# A nanobody on the helices of an F-BAR protein

The starting design is a nanobody that lies across a helical face of an F-BAR domain-containing protein from teleost fish. All structures and outcomes here are computed, and none has been checked by experiment.

Target sequence: MDWGTDLWKYVKFVKERTEVEQNYAKQLRNLTKKYSPKRGSKEEQECRFSSHQSFMDILNEVNDYAGQREVIAENMILTICLELSKYLQDLKQERKTVREGNQGG

Starting nanobody: EVQLVESGGGLVQPGGSLRLSCAASGYPLVLANVGWYRQAPGKGREFVAAIDYLDKINYADSVKGRFTISRDNSKNTVYLQMNSLRAEDTAVYYCAAAGALRTEYAYWGQGTQVTVSS

Folding the sequences together gives this model.
Amino acid sequence: MDWGTDLWKYVKFVKERTEVEQNYAKQLRNLTKKYSPKRGSKEEQECRFSSHQSFMDILNEVNDYAGQREVIAENMILTICLELSKYLQDLKQERKTVREGNQGG
Amino acid sequence: EVQLVESGGGLVQPGGSLRLSCAASGYPLVLANVGWYRQAPGKGREFVAAIDYLDKINYADSVKGRFTISRDNSKNTVYLQMNSLRAEDTAVYYCAAAGALRTEYAYWGQGTQVTVSS
Repeated sequence: MDWGTDLWKYVKFVKERTEVEQNYAKQLRNLTKKYSPKRGSKEEQECRFSSHQSFMDILNEVNDYAGQREVIAENMILTICLELSKYLQDLKQERKTVREGNQGG
Repeated sequence: EVQLVESGGGLVQPGGSLRLSCAASGYPLVLANVGWYRQAPGKGREFVAAIDYLDKINYADSVKGRFTISRDNSKNTVYLQMNSLRAEDTAVYYCAAAGALRTEYAYWGQGTQVTVSS
């Protein structure tokens, strides 16, 4: 894909998408914390769900999913960082080549 | 390796203007949280201005309306335009950067001297 003038739009989109994923993960973690029993309380020791699945298992699954959203956000930033680092290095080499050619000529 | 190089400092009369540059190598500043700090002789380092990776900008109250921070992504450079300079703006100005998902500045430049004097 030609990144000409659209590169910075794409970068901005990825940055905003990263924020969406981080906020989603934060909200999921806040939700599970709201329904988690206090450490050492009687509620921590008791589960009213069936033996096949407990409410605590559900909360743990939501926290795991929140972790997955955080990993997605980190990976999106890492990926675009590598692409931008290459782009900036290519620009630096192009400027150096033009400068050396002008001095020679 | 990430390096930050400040430039654009110098001697200027009160009411004058300077533009400071923070050029980076080794990391794209468009994905960085970048800040300007200053330190006058015998004083601690003071926050001046910042632009985060989401383009949110903050200024110290002492410089609001006089200083403008901006970024040129293709040159991998952050600028601080300083207008209406005063004697109390005299300091060494430092550029600092952190990656997008980091909260602590990991990289600092060597600083550039700004002197506002008659």

Numbering is sequential along each chain, with no antibody scheme. In the binder's CDR1 loop, Tyr27, Pro28, Val30 and Leu31 cover a patch formed by target Val11, Lys15, Ile80, Cys81 and Leu84. CDR2 meets target Lys15 and Glu19, CDR3 reaches target Glu74 and Ile77, and the framework touches target Trp8, Leu88 and Arg95.

Each step mutates the parent sequence, meaning the best binder so far, and is compared with it.

## CDR1 and CDR2 around target Lys15

What does V30L do in CDR1? Predicted affinity falls. Binder Val30 rests against target Val11 and makes a backbone hydrogen bond to target Lys15. With leucine the binder cannot be placed reliably, which suggests little room for a longer side chain.

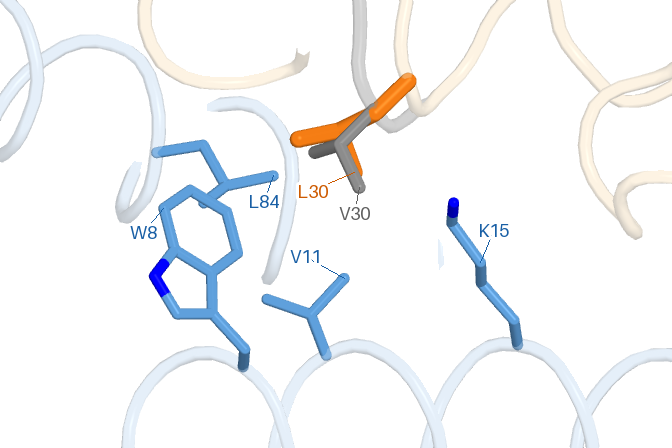
V30L near target Trp8, Val11, Lys15 and Leu84, with the old side chain gray, the new one orange and target residues blue. In every panel, a dashed line is a polar contact in that particular model; the discussion ignores those that don't recur across predictions.

What if V30L comes with D55G in CDR2? The pair ranks far worse, again without a dependable pose. Binder Asp55 only grazes target Lys15, so the added penalty may come from glycine loosening the loop.

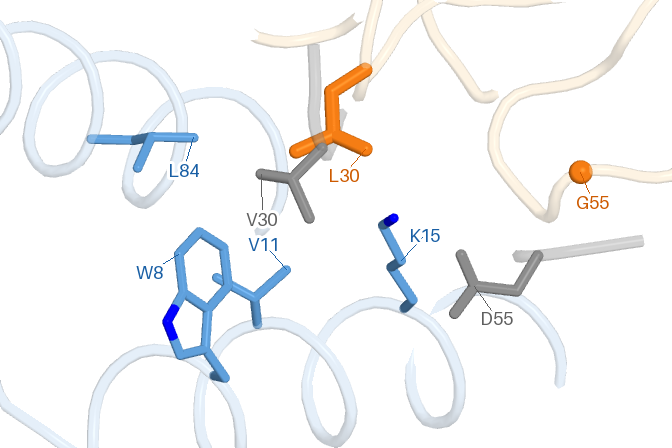
V30L and D55G with target Trp8, Val11, Lys15 and Leu84.

How does L54I fare in CDR2? Predicted binding is essentially unchanged, and leucine stays. Binder Leu54 lies against target Lys15 and Glu19, whereas isoleucine keeps only Glu19, so this position's contact with the lysine seems dispensable.

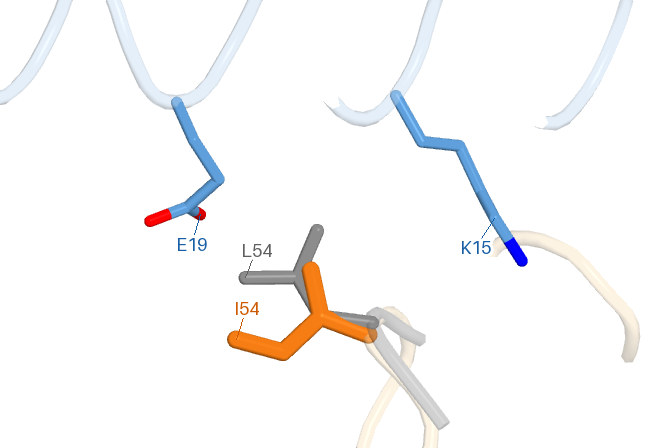
L54I beside target Lys15 and Glu19.

## CDR3 and target Ile77

What follows from A100Y in CDR3? Predicted affinity rises, and Tyr100 joins the parent sequence. Like alanine, tyrosine sits against target Ile77, and its ring may cover that nonpolar side chain more fully. Meanwhile, binder Leu54 loses contact with target Lys15.

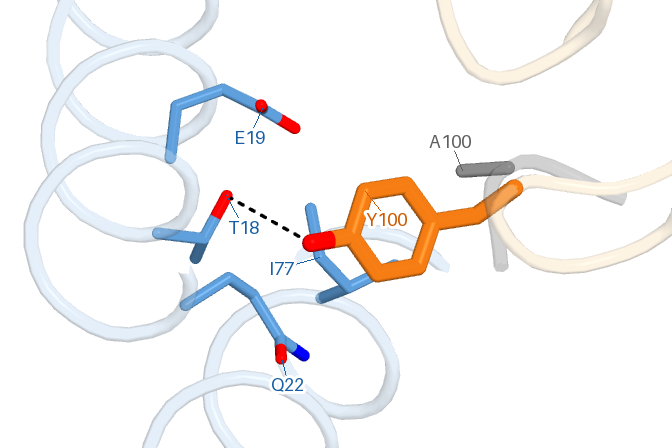
A100Y among target Thr18, Glu19, Gln22 and Ile77.

How do Y100A and R102S perform together? They rank worse. Binder Ala100 still meets target Ile77, and binder Leu54 regains target Lys15. Neither arginine nor serine at binder position 102 has a lasting contact, so undoing the previous step is the likelier cause.

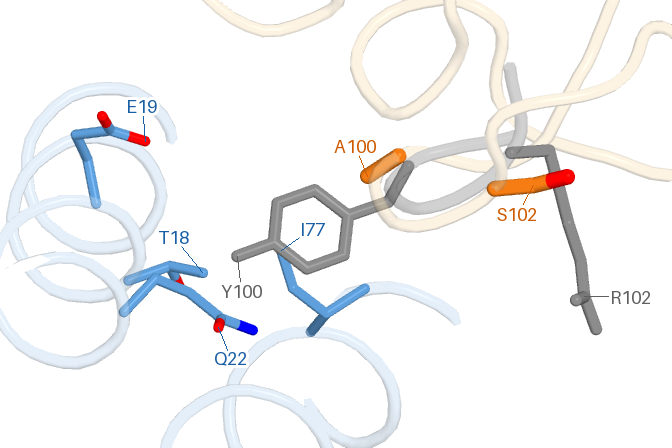
Y100A and R102S with target Thr18, Glu19, Gln22 and Ile77.

## The center and edges of the interface

What happens with L31I in CDR1? Predicted binding is sharply reduced. Binder Leu31 nestles among target Lys15, Ile80, Cys81 and Leu84, but its isomer gives no trustworthy pose. Branching next to the backbone may fit this hollow poorly.

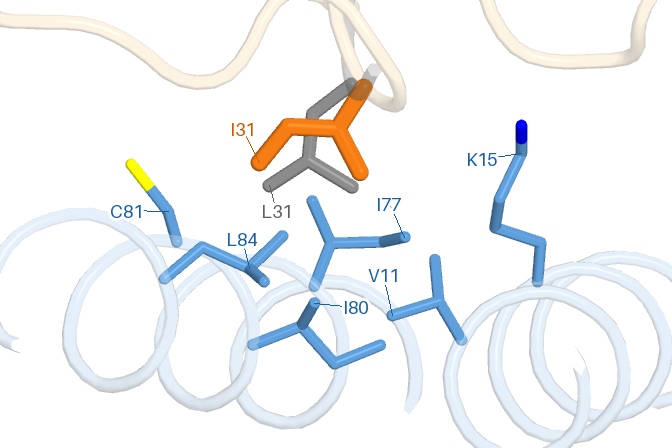
L31I amid target Val11, Lys15, Ile77, Ile80, Cys81 and Leu84.

What does a positive charge from L54R bring? The design ranks far worse. Binder Leu54 leans on target Glu19, and although arginine could in principle pair with that acid, no convincing pose emerges. Its length, or repulsion from target Lys15, may be responsible.

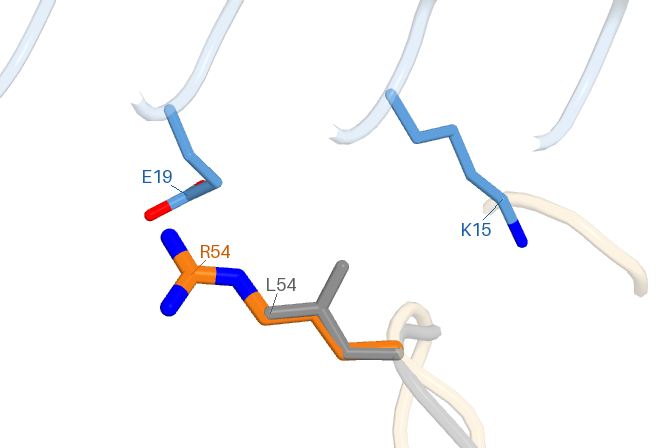
L54R laid onto the parent's pose, beside target Lys15 and Glu19.

And Y100F, which removes a hydroxyl? Predicted affinity falls steeply. Binder Tyr100 contacts target Ile77, while phenylalanine leaves the binder's placement uncertain. That nonpolar contact does not explain the loss, though the hydroxyl may suit the polar residues nearby.

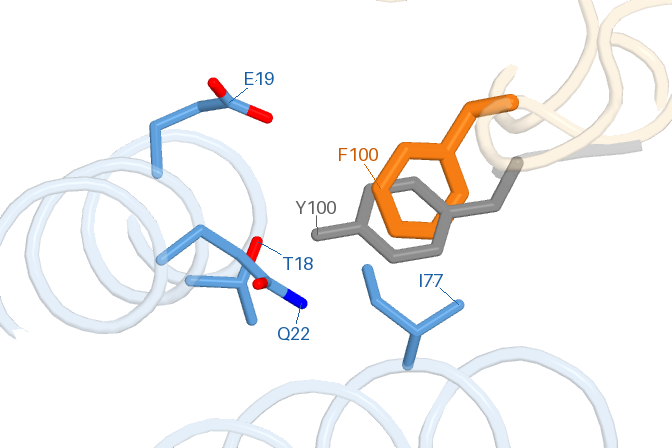
Y100F laid onto the parent's pose, near target Thr18, Glu19, Gln22 and Ile77.

What comes of pairing V30I with G99H in CDR3? The pair is predicted to diminish binding greatly, and its pose is unresolved. Binder Val30 touches target Val11 and Lys15, whereas binder Gly99 has no regular partner. This step cannot separate the two mutations.

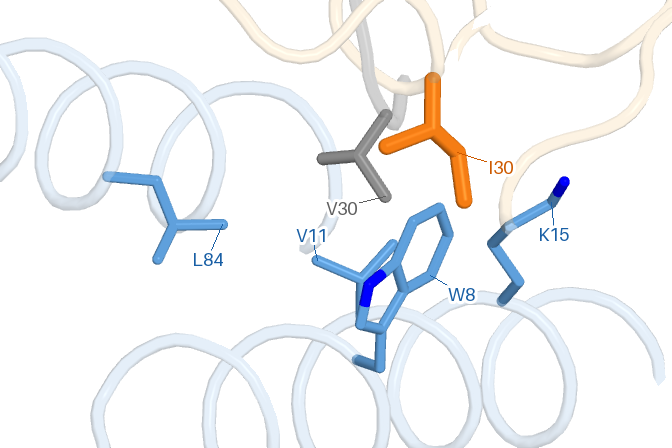
V30I, from the pair, with target Trp8, Val11, Lys15 and Leu84.

What about V30I alone? It also ranks far worse, so the loss does not require G99H. Valine's fit against target Val11 gives way to an unreliable pose, as with leucine, suggesting that one extra carbon is too much.

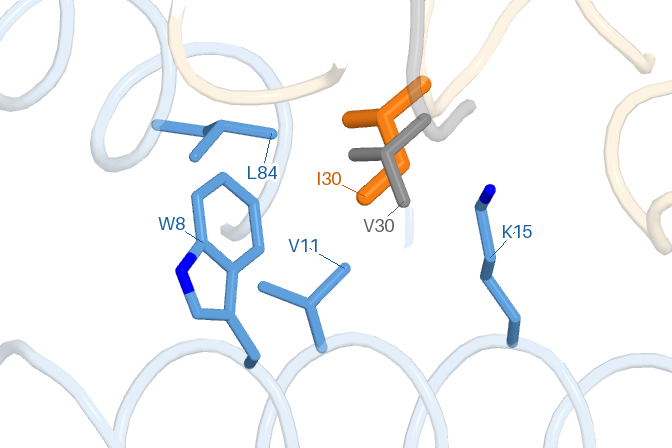
V30I near target Trp8, Val11, Lys15 and Leu84.

How does CDR3 respond to L101D? Predicted binding is reduced. In this parent, binder Leu101 only brushes target Gln22 and Glu74, and aspartate holds no contact, perhaps repelled by the glutamate. Other contacts shift too: binder Tyr53 gains target Gln22 and Ile77, while it and binder Leu31 stop packing against target Lys15.

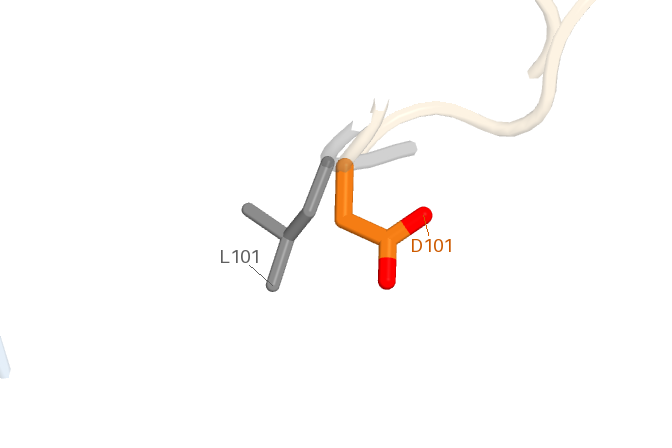
L101D with the old binder laid onto the new pose, and no target residue close enough to draw.

What does reversing a charge with D55R do? Predicted affinity drops a long way, and the binder finds no reliable position. Binder Asp55 has no persistent target partner in this parent, so direct contacts do not explain the result.

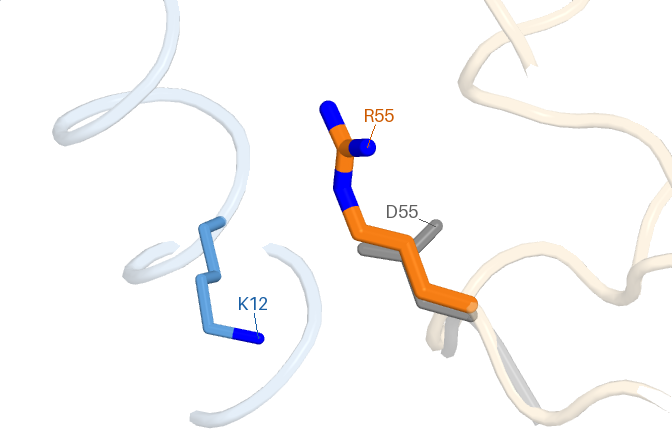
D55R laid onto the parent's pose, near target Lys12.

Where do L54D and Y100T lead? The design ranks far worse, with no clear pose. Binder Leu54 and Tyr100 rest on target Glu19 and Ile77, respectively. Aspartate may repel the former and threonine may cover too little of the latter, but neither effect is isolated.

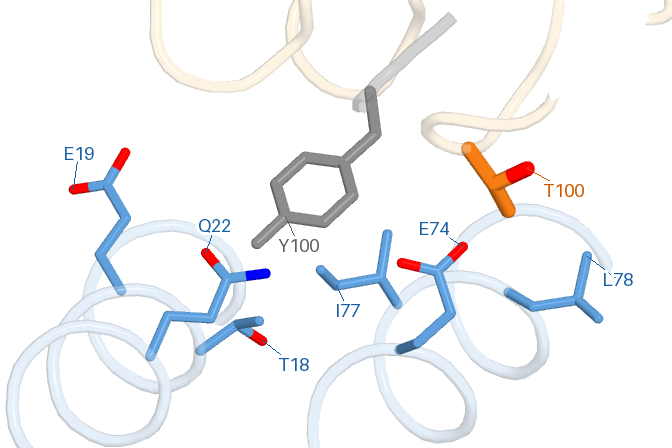
Y100T with target Thr18, Glu19, Gln22, Glu74, Ile77 and Leu78.

How about D55M with L101W? Predicted binding is greatly reduced, and the pose becomes doubtful. Binder Asp55 lacks a stable contact and binder Leu101 merely skims target Gln22 and Glu74, so lost contacts offer little explanation.

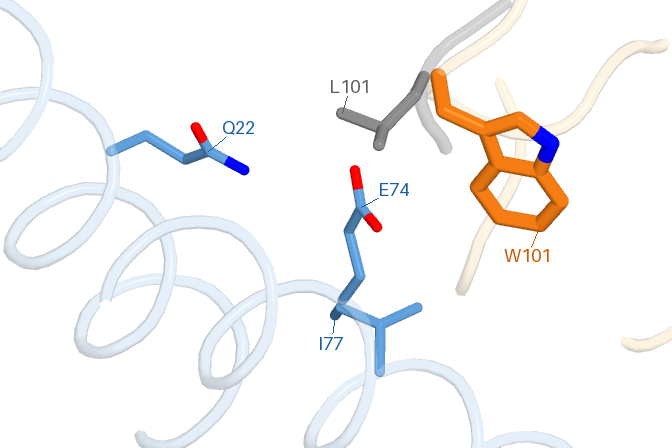
L101W laid onto the parent's pose, near target Gln22, Glu74 and Ile77.

## The loops facing target Cys81 and Glu19

What results from L31F with Y53L? Predicted affinity falls sharply, and no credible pose remains. Phenylalanine may crowd the hollow that binder Leu31 fills. Replacing binder Tyr53 also changes a residue hydrogen-bonded to target Lys15 and Glu19, so either mutation could be responsible.

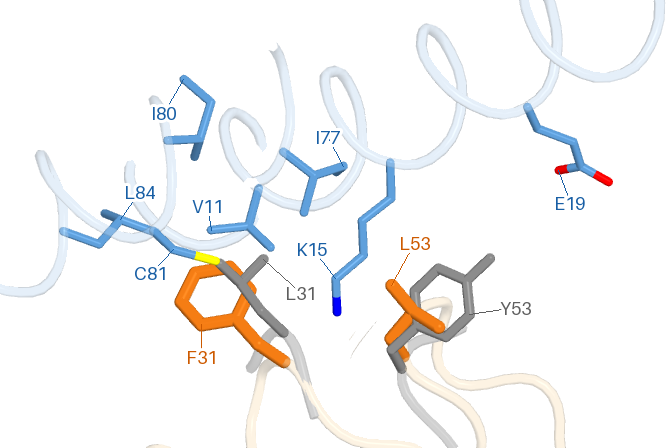
L31F and Y53L with target residues including Lys15, Glu19, Ile80, Cys81 and Leu84.

What results from L31M with L54H? Predicted binding is improved, and both enter the parent sequence. Binder Met31 keeps leucine's partners, binder His54 only grazes target Glu19, and binder Tyr53 loses its hydrogen bond to that acid. The contacts show no obvious gain, though flexible methionine may fit the hollow more comfortably.

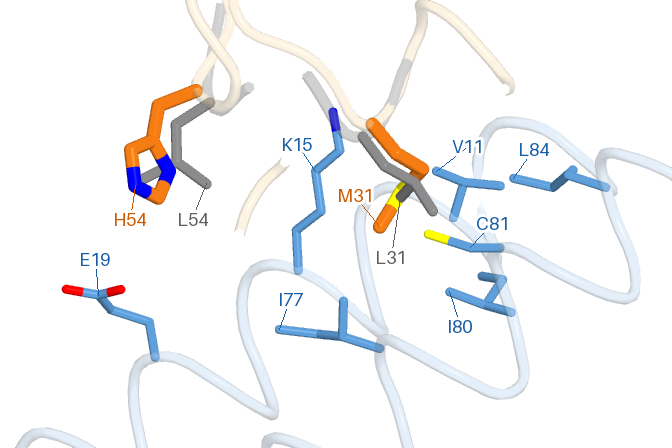
L31M and L54H with target residues including Lys15, Glu19, Ile80, Cys81 and Leu84.

How do the ring swaps Y27W and Y53H fare? They rank far worse. Binder Trp27 keeps target Cys81 and adds Ile77. Binder His53 retains the backbone bond to target Lys15 but trades packing there for a hydrogen bond to target Glu19. CDR3 gains contacts too, leaving the loss unexplained: more contacts need not mean better predicted binding.

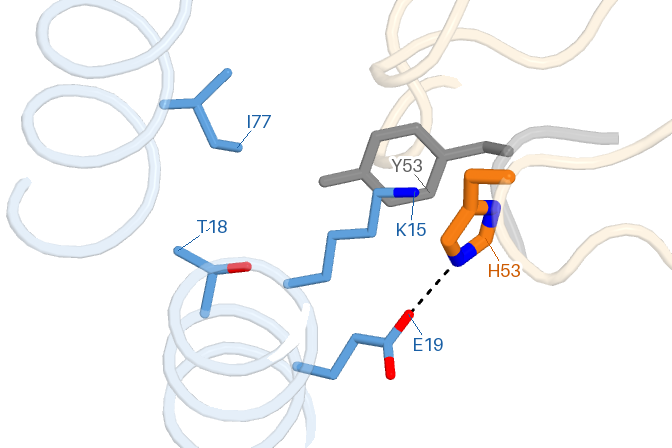
Y53H near target Lys15, Thr18, Glu19 and Ile77.

What does Y53K do in CDR2? It is predicted to boost binding and is carried forward. Binder Lys53 keeps the backbone bond to target Lys15 without the ring's packing. Binder Met31, His54 and Tyr100 now settle against target Ile77, Glu19 and Lys15, respectively, and binder Arg71 no longer lies near the like-charged target Lys15. The benefit may therefore be indirect.

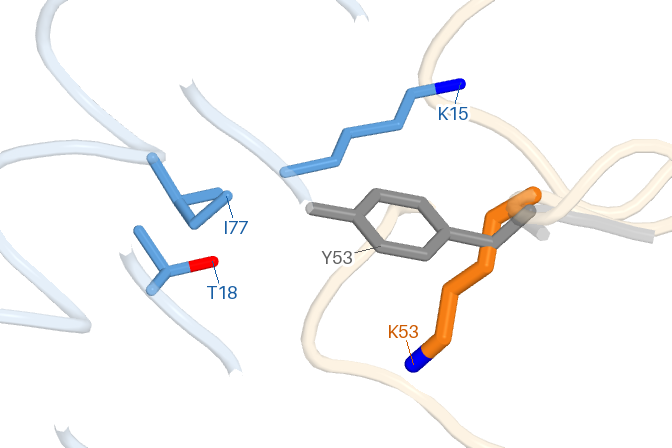
Y53K beside target Lys15, Thr18 and Ile77.

What if H54L restores leucine? Predicted affinity holds about level, so histidine stays. Binder His54 rests on target Glu19, while leucine lightly touches it and target Lys15. Binder Tyr100 gains a hydrogen bond to target Glu19, but binder Arg71 again nears target Lys15. The tie hints that L31M drove the earlier paired gain, although the parent has since changed.

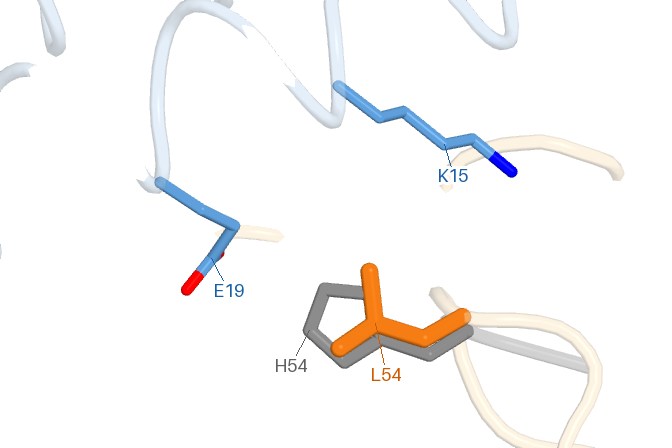
H54L beside target Lys15 and Glu19.

## The whole interface

The best design carries L31M, Y53K, L54H and A100Y. It ranks far better than the start, and its interface is predicted with moderate confidence.

Final nanobody: EVQLVESGGGLVQPGGSLRLSCAASGYPLVMANVGWYRQAPGKGREFVAAIDKHDKINYADSVKGRFTISRDNSKNTVYLQMNSLRAEDTAVYYCAAAGYLRTEYAYWGQGTQVTVSS

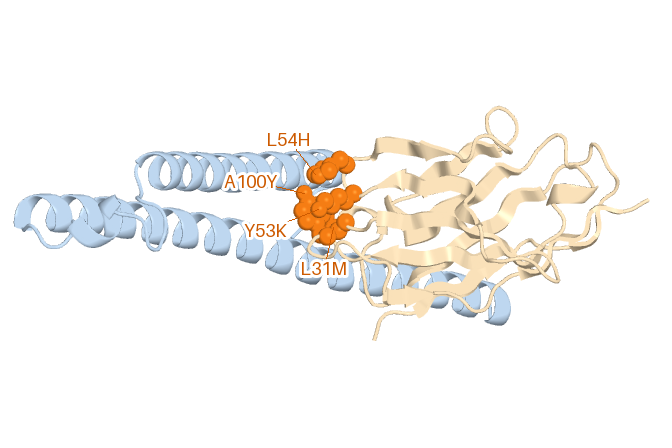
The final complex, with the target pale blue, the binder pale orange and side chains that differ from the start as orange spheres.

The predictions favor a closely fitted, nonpolar CDR1. Binder Tyr27 and Pro28 lie over target Cys81, compact Val30 meets target Val11, and flexible Met31 fills the hollow among target Lys15, Ile77, Ile80, Cys81 and Leu84. In CDR3, they favor tyrosine at position 100 against target Lys15 and Ile77, with leucine beside it at 101.

Backbone hydrogen bonds from binder positions 30 and 53 hold target Lys15. Lysine is the preferred side chain tried at 53, while position 54, beside target Glu19, accepts histidine, leucine or isoleucine.

In the binder, the predictions argue against enlarging Val30, placing isoleucine at 31, removing the Tyr100 hydroxyl, introducing arginine at 54 or 55, and putting aspartate at 101. On this surface, exact shape appears to matter enough that even chemically conservative mutations can be costly.